# Mutating a helical minibinder against a DUF4258 domain

The binder covered a largely helical face of its target, a DUF4258 domain-containing protein from unclassified candidate division KSB1. That surface mixed exposed aromatic and aliphatic side chains with charged ones, and the 87-residue minibinder lay across it with two helices.

Target sequence: MAPVPEKILWLVSRGYIEFSGKGYKQLFAGPYDEDDVKNAILFGQVVKKERDETKVAKHKYTIIGPAQNGVSLYCCGKIRKKISGEEYFIITFHDDKS

Starting binder: SIAADRAKLAKLQRQIDVVTPKAMPVIRKIVRLHAELGNIPAPQRKKLFNQLKKYKNQLDPISRKYDRVQRRLDAALGGGGAAADDQ

Predicted structure:
């Protein structure tokens, strides 16, 4: 396992975080809010780093870390470029029961 | 005016530059504690999270003003390629 890149920590801490449509449904329907996802990324570890299927030069990160109550969350995301700057884009997240 | 908006952007950027360096030591502390401990204890995680949230709360209103002035400046400079119907 590897440390979360400092750039991702910065983006998340600054609030430059966005969710996919699935991610928003998980926020709405589930017991974990955006702060839980931020906490998991800030204090988690990268367990998998892979090329984004849509772009060769970009990577997706699988991060496992604690929600605010200590439960492990699985968070898959990537750095995404926008006109206003970069953001951390959450593709999906859920508790990591195993 | 264009000159007035450029001056406003410079002032807002200085305000951002005052706050931003205060958050970086907290991020680097998280990196260091992970390297030393592996698992940061919950009370310390809560303290670090709240410190970062404090700086985010200071930066957000400044960044919103910056974005508003930047959009106005872009419009005054001929639309800057960003379509006029920004809704």
């Amino acid at each position: 396992m590897a440390p979360v890149p400092e750039k991702i920590l910065w983006l998340v801490s600054r609030g430059y975080i966005e969710f996919s449509g699935k991610g928003y449904k998980q926020l709405f329907a589930g017991p974990y809010d955006e702060d839980d996802v931020k906490n998991a990324i800030l204090f988690g570890q990268v367990v998998k780093k892979e090329r984004d299927e849509t772009k060769v030069a970009k990577h997706k990160y699988t991060i496992i870390g604690p929600a605010q109550n200590g439960v492990s969350l699985y968070c898959c995301g990537k750095i995404r470029k926008k006109i206003s700057g970069e953001e951390y884009f959450i593709i999906t997240f859920h508790d990591d029961k195993s | 005016s264009i000159a007035a908006d450029r001056a406003k952007l410079a002032k807002l950027q200085r305000q951002i530059d005052v706050v931003t360096p205060k958050a970086m030591p907290v991020i680097r502390k998280i990196v260091r504690l992970h390297a030393e401990l592996g698992n940061i204890p919950a009370p310390q995680r809560k303290k670090l999270f709240n410190q970062l949230k404090k700086y985010k709360n200071q930066l957000d209103p400044i960044s919103r003003k910056y974005d508003r002035v930047q959009r106005r400046l872009d419009a005054a400079l001929g639309g800057g390629g960003a379509a006029a119907d920004d809704q």

Every structure here, and every gain, loss or tie, was computed rather than measured.

## L59→F

Binder L59, in helix 2, rested against target R14 and hydrogen-bonded to it through the backbone. The main finding for L59→F was a weaker predicted interaction. The mutant had no reliable pose, so its contacts could not be read; the ring may have been too bulky beside R14. The starting design remained the baseline.

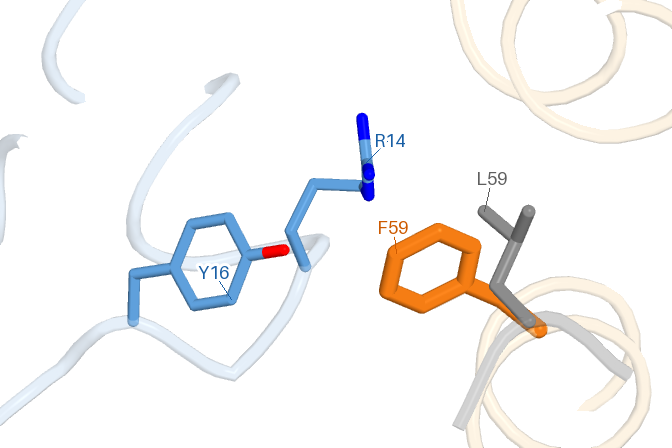
L59→F near target R14 and Y16, with the old side chain gray, the new one orange and target residues blue. The close-ups each come from a single predicted structure, whose polar contacts are dashed; some don't hold up in repeat predictions, and the text doesn't count them.

## K29→E

K29, in binder helix 1, had no lasting contact with the target. After K29→E, the binder was predicted to bind far more tightly, and this mutant became the baseline. E29 made no lasting contact either, and binder I27 lost touch with target E6, so the contacts did not explain the gain. Reducing the positive charge of a very basic binder may have helped.

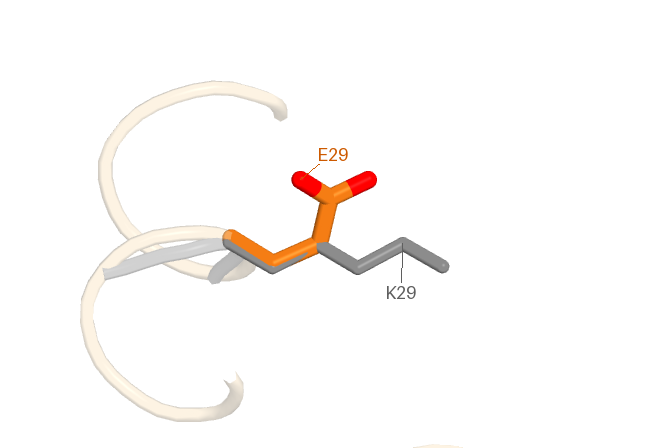
K29→E, with no target residue close enough to draw.

## L52→Y

Binder L52, in helix 2, packed against target S13 and L42. Checked in silico, L52→Y looked like a severe downgrade and was dropped. No dependable pose emerged. A spot that suited leucine probably had too little room for a large ring with a polar tip.

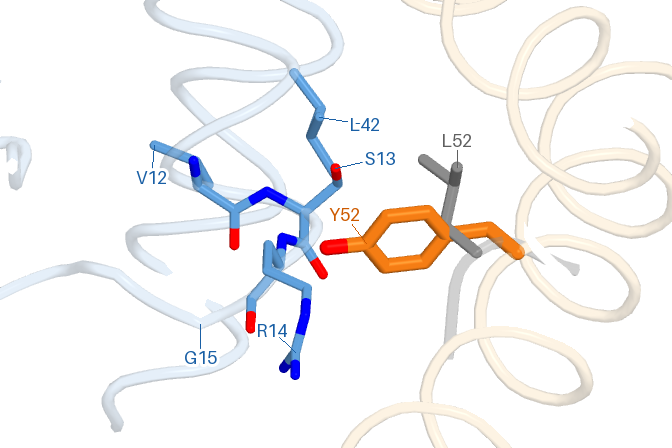
L52→Y laid onto the earlier pose, with target V12, S13, R14, G15 and L42.

## T20→E

T20, in binder helix 1, lay against target W10. The computed effect of T20→E on binding was favorable, and it entered the baseline. E20 still touched W10 and also reached target R14, forming a salt bridge. Meanwhile R14 lost its bridge to binder D60 and its hydrogen bond to the L59 backbone. The new charge pair may have supplied the gain, though it came as a trade.

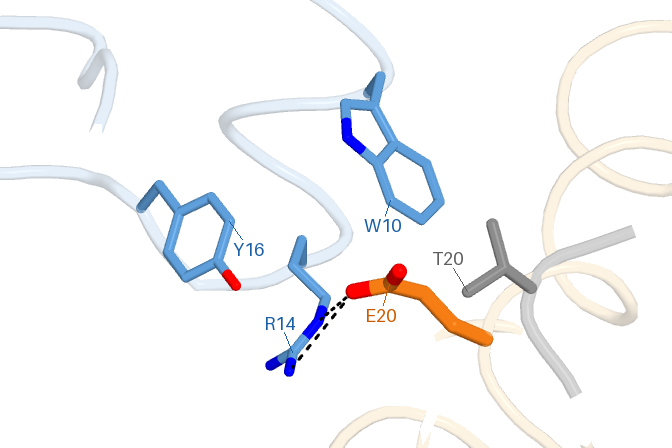
T20→E beside target W10, R14 and Y16.

## D85→S

D85, in the binder's C-terminal tail, had no steady partner on the target. D85→S left the modelled interaction essentially alone and was not kept. Serine found no partner either, as suited a position away from the interface.

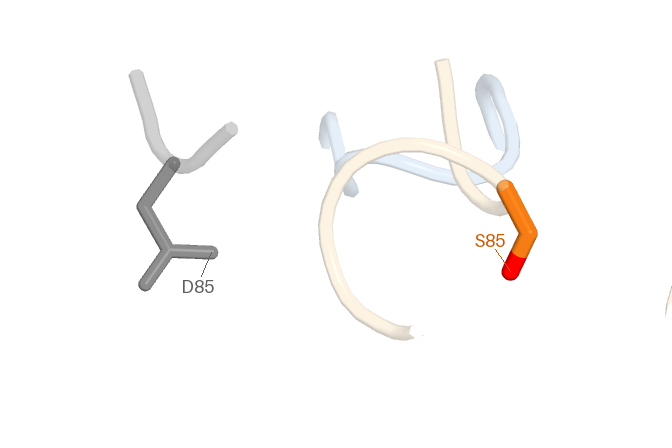
D85→S with the old binder laid onto the new pose and no target residue near enough to show.

## P25→A, H34→K and S63→E

In binder helix 1, P25 made no steady target contact, while H34 touched target F43 and hydrogen-bonded to the L42 backbone. S63, in helix 2, hydrogen-bonded to target R14. After these mutations, the binder was expected to bind more tightly, and all three joined the baseline.

K34 kept the histidine's contacts and added a hydrogen bond to the target G44 backbone. E63 formed a salt bridge with R14 and a hydrogen bond with target Y16. A25 stayed off the target, though removing a proline may have steadied the helix. Elsewhere, binder A23 met W10, D60 regained its bridge to R14 as E20 lost its own, and K56 moved away from target G15 and the like-charged K38. No one mutation could be credited.

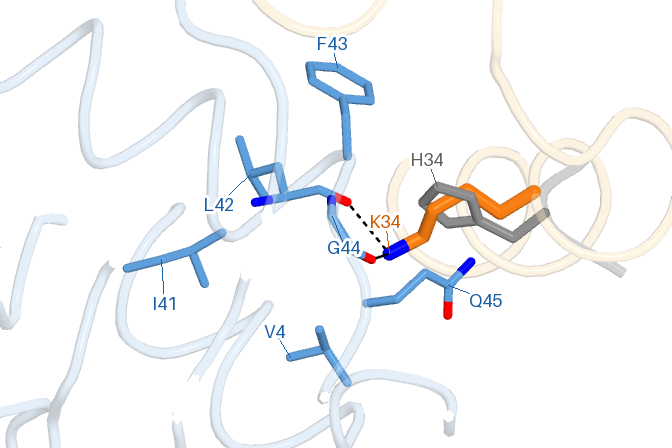
H34→K among target V4, I41, L42, F43, G44 and Q45.

## E20→T, L48→F and K56→E

Binder E20 touched target W10, while in helix 2, L48 touched F43 and K56 touched R14. In silico, the combination looked like a major step down, and the baseline stood. Each new residue kept the old partner, and E56 even bridged to target K38. However, the pose shifted: binder M24 met E6, and F49 came off F43. The larger F48 may have crowded F43, but this mutant could not separate the causes.

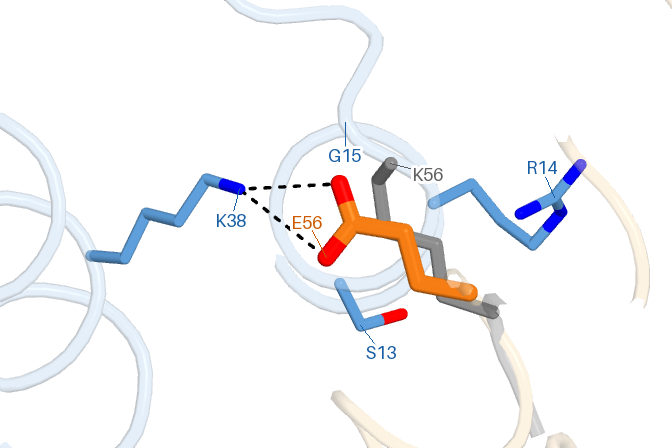
K56→E near target S13, R14, G15 and K38.

## L59→V

Binder L59 now simply packed against target R14. The predicted effect of L59→V on binding was negligible, so leucine stayed. Valine kept the contact. Together with the phenylalanine result, this suggested that the position accepted a smaller aliphatic group more readily than a ring.

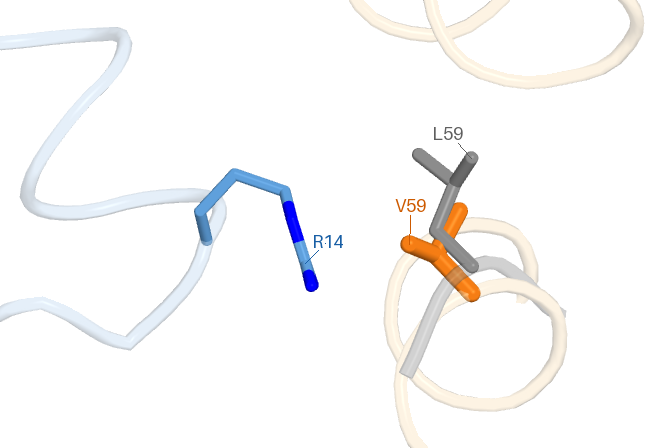
L59→V beside target R14.

## F49→Y

F49, in binder helix 2, lay across target D35, K38, N39, L42 and F43. The point to note about F49→Y was that it barely altered the predicted interaction, and it was not adopted. Tyrosine preserved the packing and hydrogen-bonded to D35, while binder K53 lost its salt bridge to that residue. One polar contact seemed to have replaced another.

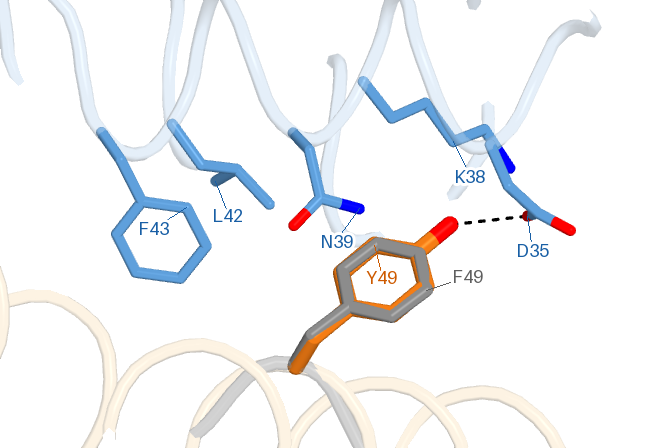
F49→Y against target D35, K38, N39, L42 and F43.

## K34→P, F49→I and K56→R

Binder K34 bonded to the target backbone at L42 and G44 and touched F43; F49 covered the patch from D35 to F43; K56 leaned on R14. After these mutations, the modelled binder likely bound more loosely, and the baseline was retained.

P34, with no hydrogen-bond donor, lost steady contact, and I49 reached only F43. R56 bonded to the R14 backbone but sat near the positive K38. Binder K53 lost its bridge to D35, while I27 regained E6. Lost contacts at 34 and 49 were plausible causes, although neither was isolated.

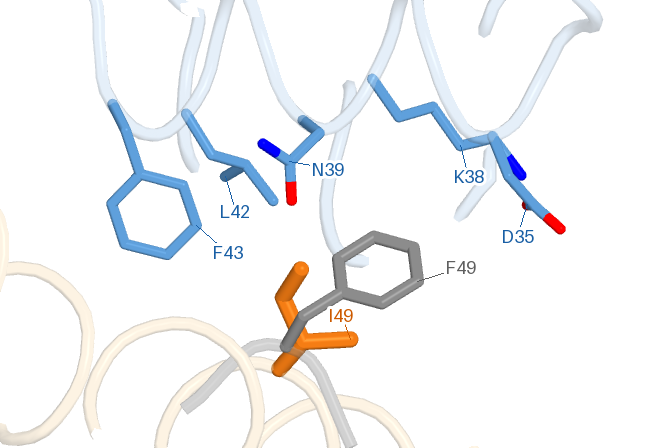
F49→I with target D35, K38, N39, L42 and F43.

## K34→F, G38→L and E63→L

Binder K34 held the target L42 and G44 backbone, G38 in the connecting loop grazed Q45, and E63 paired with R14 and Y16. The computational check showed a downgrade, and the set was discarded. F34 kept the F43 contact without the hydrogen bonds, L38 still only grazed Q45, and L63 scarcely reached R14 or Y16. Binder I27 traded W10 for E6. Stripping out polar bonds probably hurt, though replacing a flexible loop glycine could also have contributed.

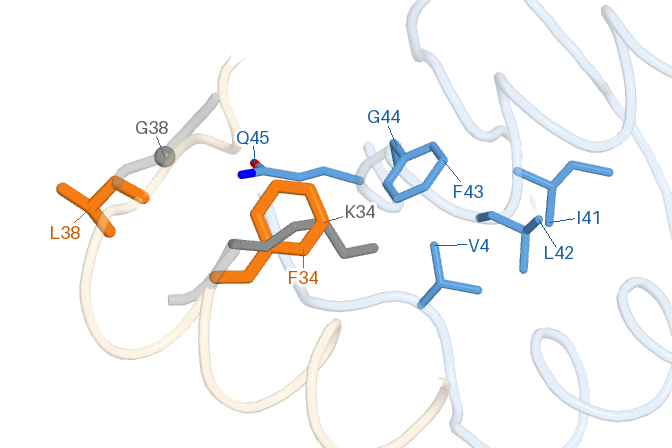
K34→F and G38→L near target V4, I41, L42, F43, G44 and Q45.

## F49→W, V69→T and G81→A

Binder F49 spanned its patch from target D35 to F43, while V69 in helix 2 and G81 in the tail had no steady target contacts. Their combined computed effect on binding was about nil, and none was kept. W49 covered the same patch except for F43, and T69 and A81 stayed clear of the target. Position 49 appeared to accommodate a range of aromatic rings.

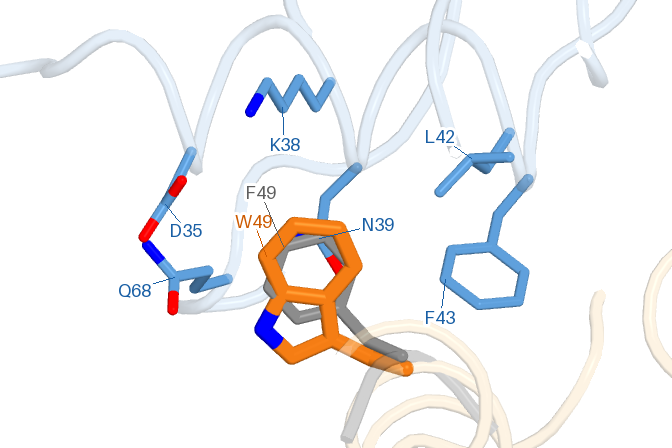
F49→W with target D35, K38, N39, L42, F43 and Q68.

## K34→Q

Binder K34 packed against target F43 and donated hydrogen bonds to the L42 and G44 backbone. K34→Q left the predicted interaction much as it was, so lysine stayed. Glutamine kept the packing and bonded to the F43 and G44 backbone. Hydrogen-bond donation therefore seemed to matter more here than positive charge.

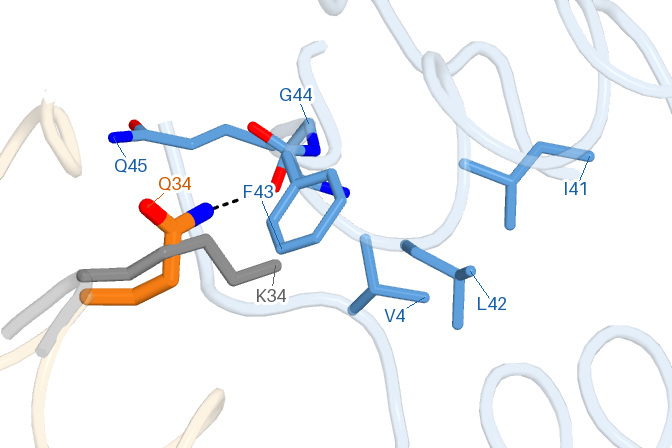
K34→Q among target V4, I41, L42, F43, G44 and Q45.

## I30→W

I30, in binder helix 1, was among the side chains surrounding target F43. After I30→W, predicted binding was far looser, and the mutation was rejected. The mutant could not be placed on the target with confidence. The indole probably overfilled the space around F43.

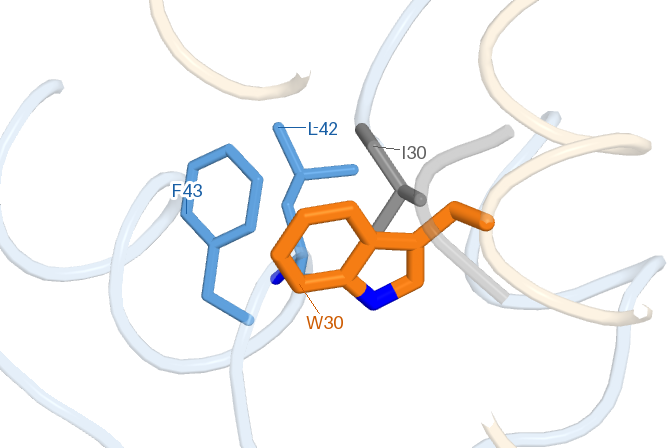
I30→W beside target L42 and F43.

## K53→L

K53, in binder helix 2, formed a salt bridge with target D35. In silico, K53→L looked like a wash, and the baseline was unchanged. Leucine made no steady contact, suggesting that the bridge had contributed little, as is common for charge pairs exposed to water.

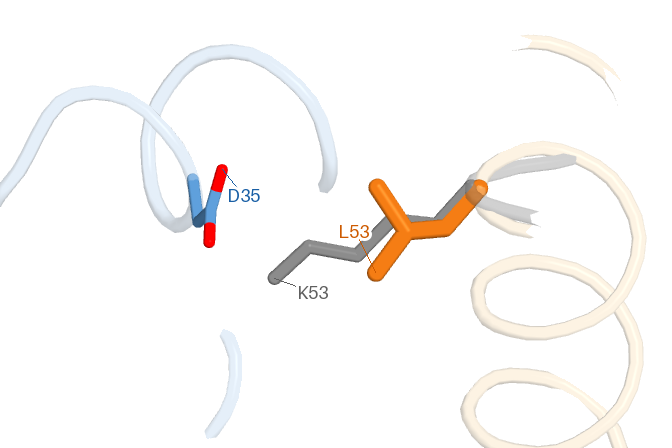
K53→L near target D35.

## E20→T

Binder E20 rested on target W10, no longer bridging to R14. Reverting it to threonine had no appreciable computed effect on binding, and glutamate was retained. T20 kept the W10 contact. Glutamate's earlier advantage had apparently faded once D60 and E63 engaged R14. This also pointed to L48→F, K56→E or both as the source of the large loss in the mutant that had combined them with E20→T.

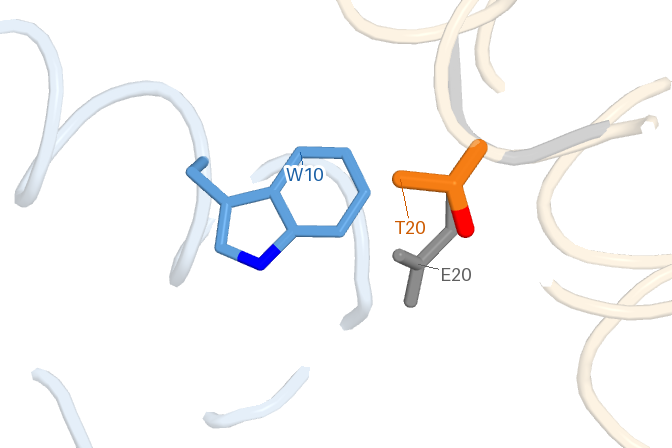
E20→T beside target W10.

## The final design

The best design carried T20→E, P25→A, K29→E, H34→K and S63→E. It was predicted to bind far better than the start, with a confidently modelled interface.

Final binder: SIAADRAKLAKLQRQIDVVEPKAMAVIREIVRLKAELGNIPAPQRKKLFNQLKKYKNQLDPIERKYDRVQRRLDAALGGGGAAADDQ

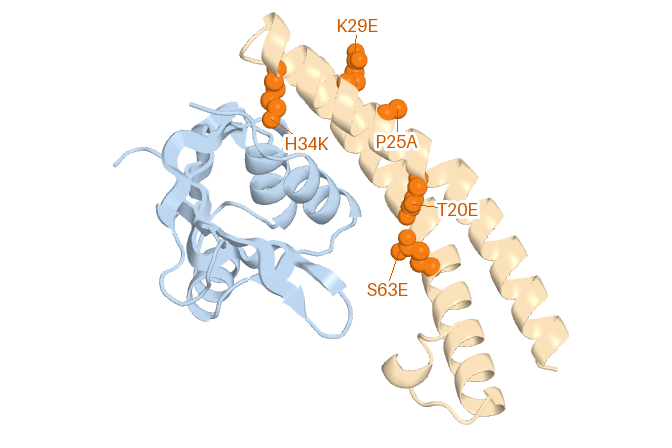
The final complex, with the target pale blue, the binder pale orange and side chains that differ from the start shown as orange spheres.

## What this target wants

The predictions favored close hydrophobic packing around target L42 and F43, supplied by binder I30, I40, L48, F49 and L52, with R45 alongside. Positions 30 and 52 suited medium aliphatic side chains, while 49 accepted phenylalanine, tyrosine or tryptophan. Binder residues 20, 23, 24 and 27 covered target W10, and R28 paired with target E6.

Around that packing, the models favored acidic partners for target R14, finally binder D60 and E63, and a hydrogen-bond donor such as lysine or glutamine at 34 for the backbone around target G44. Glutamate at 29 was strongly preferred to lysine despite making no steady contact, whereas the K53 salt bridge appeared dispensable.

The predictions argued against large rings at 30, 52 and 59. Less certainly, because those mutations came in groups, they also disfavored removing the polar groups at 34 and 63, shrinking the ring at 49 to isoleucine, and combining L48→F with K56→E.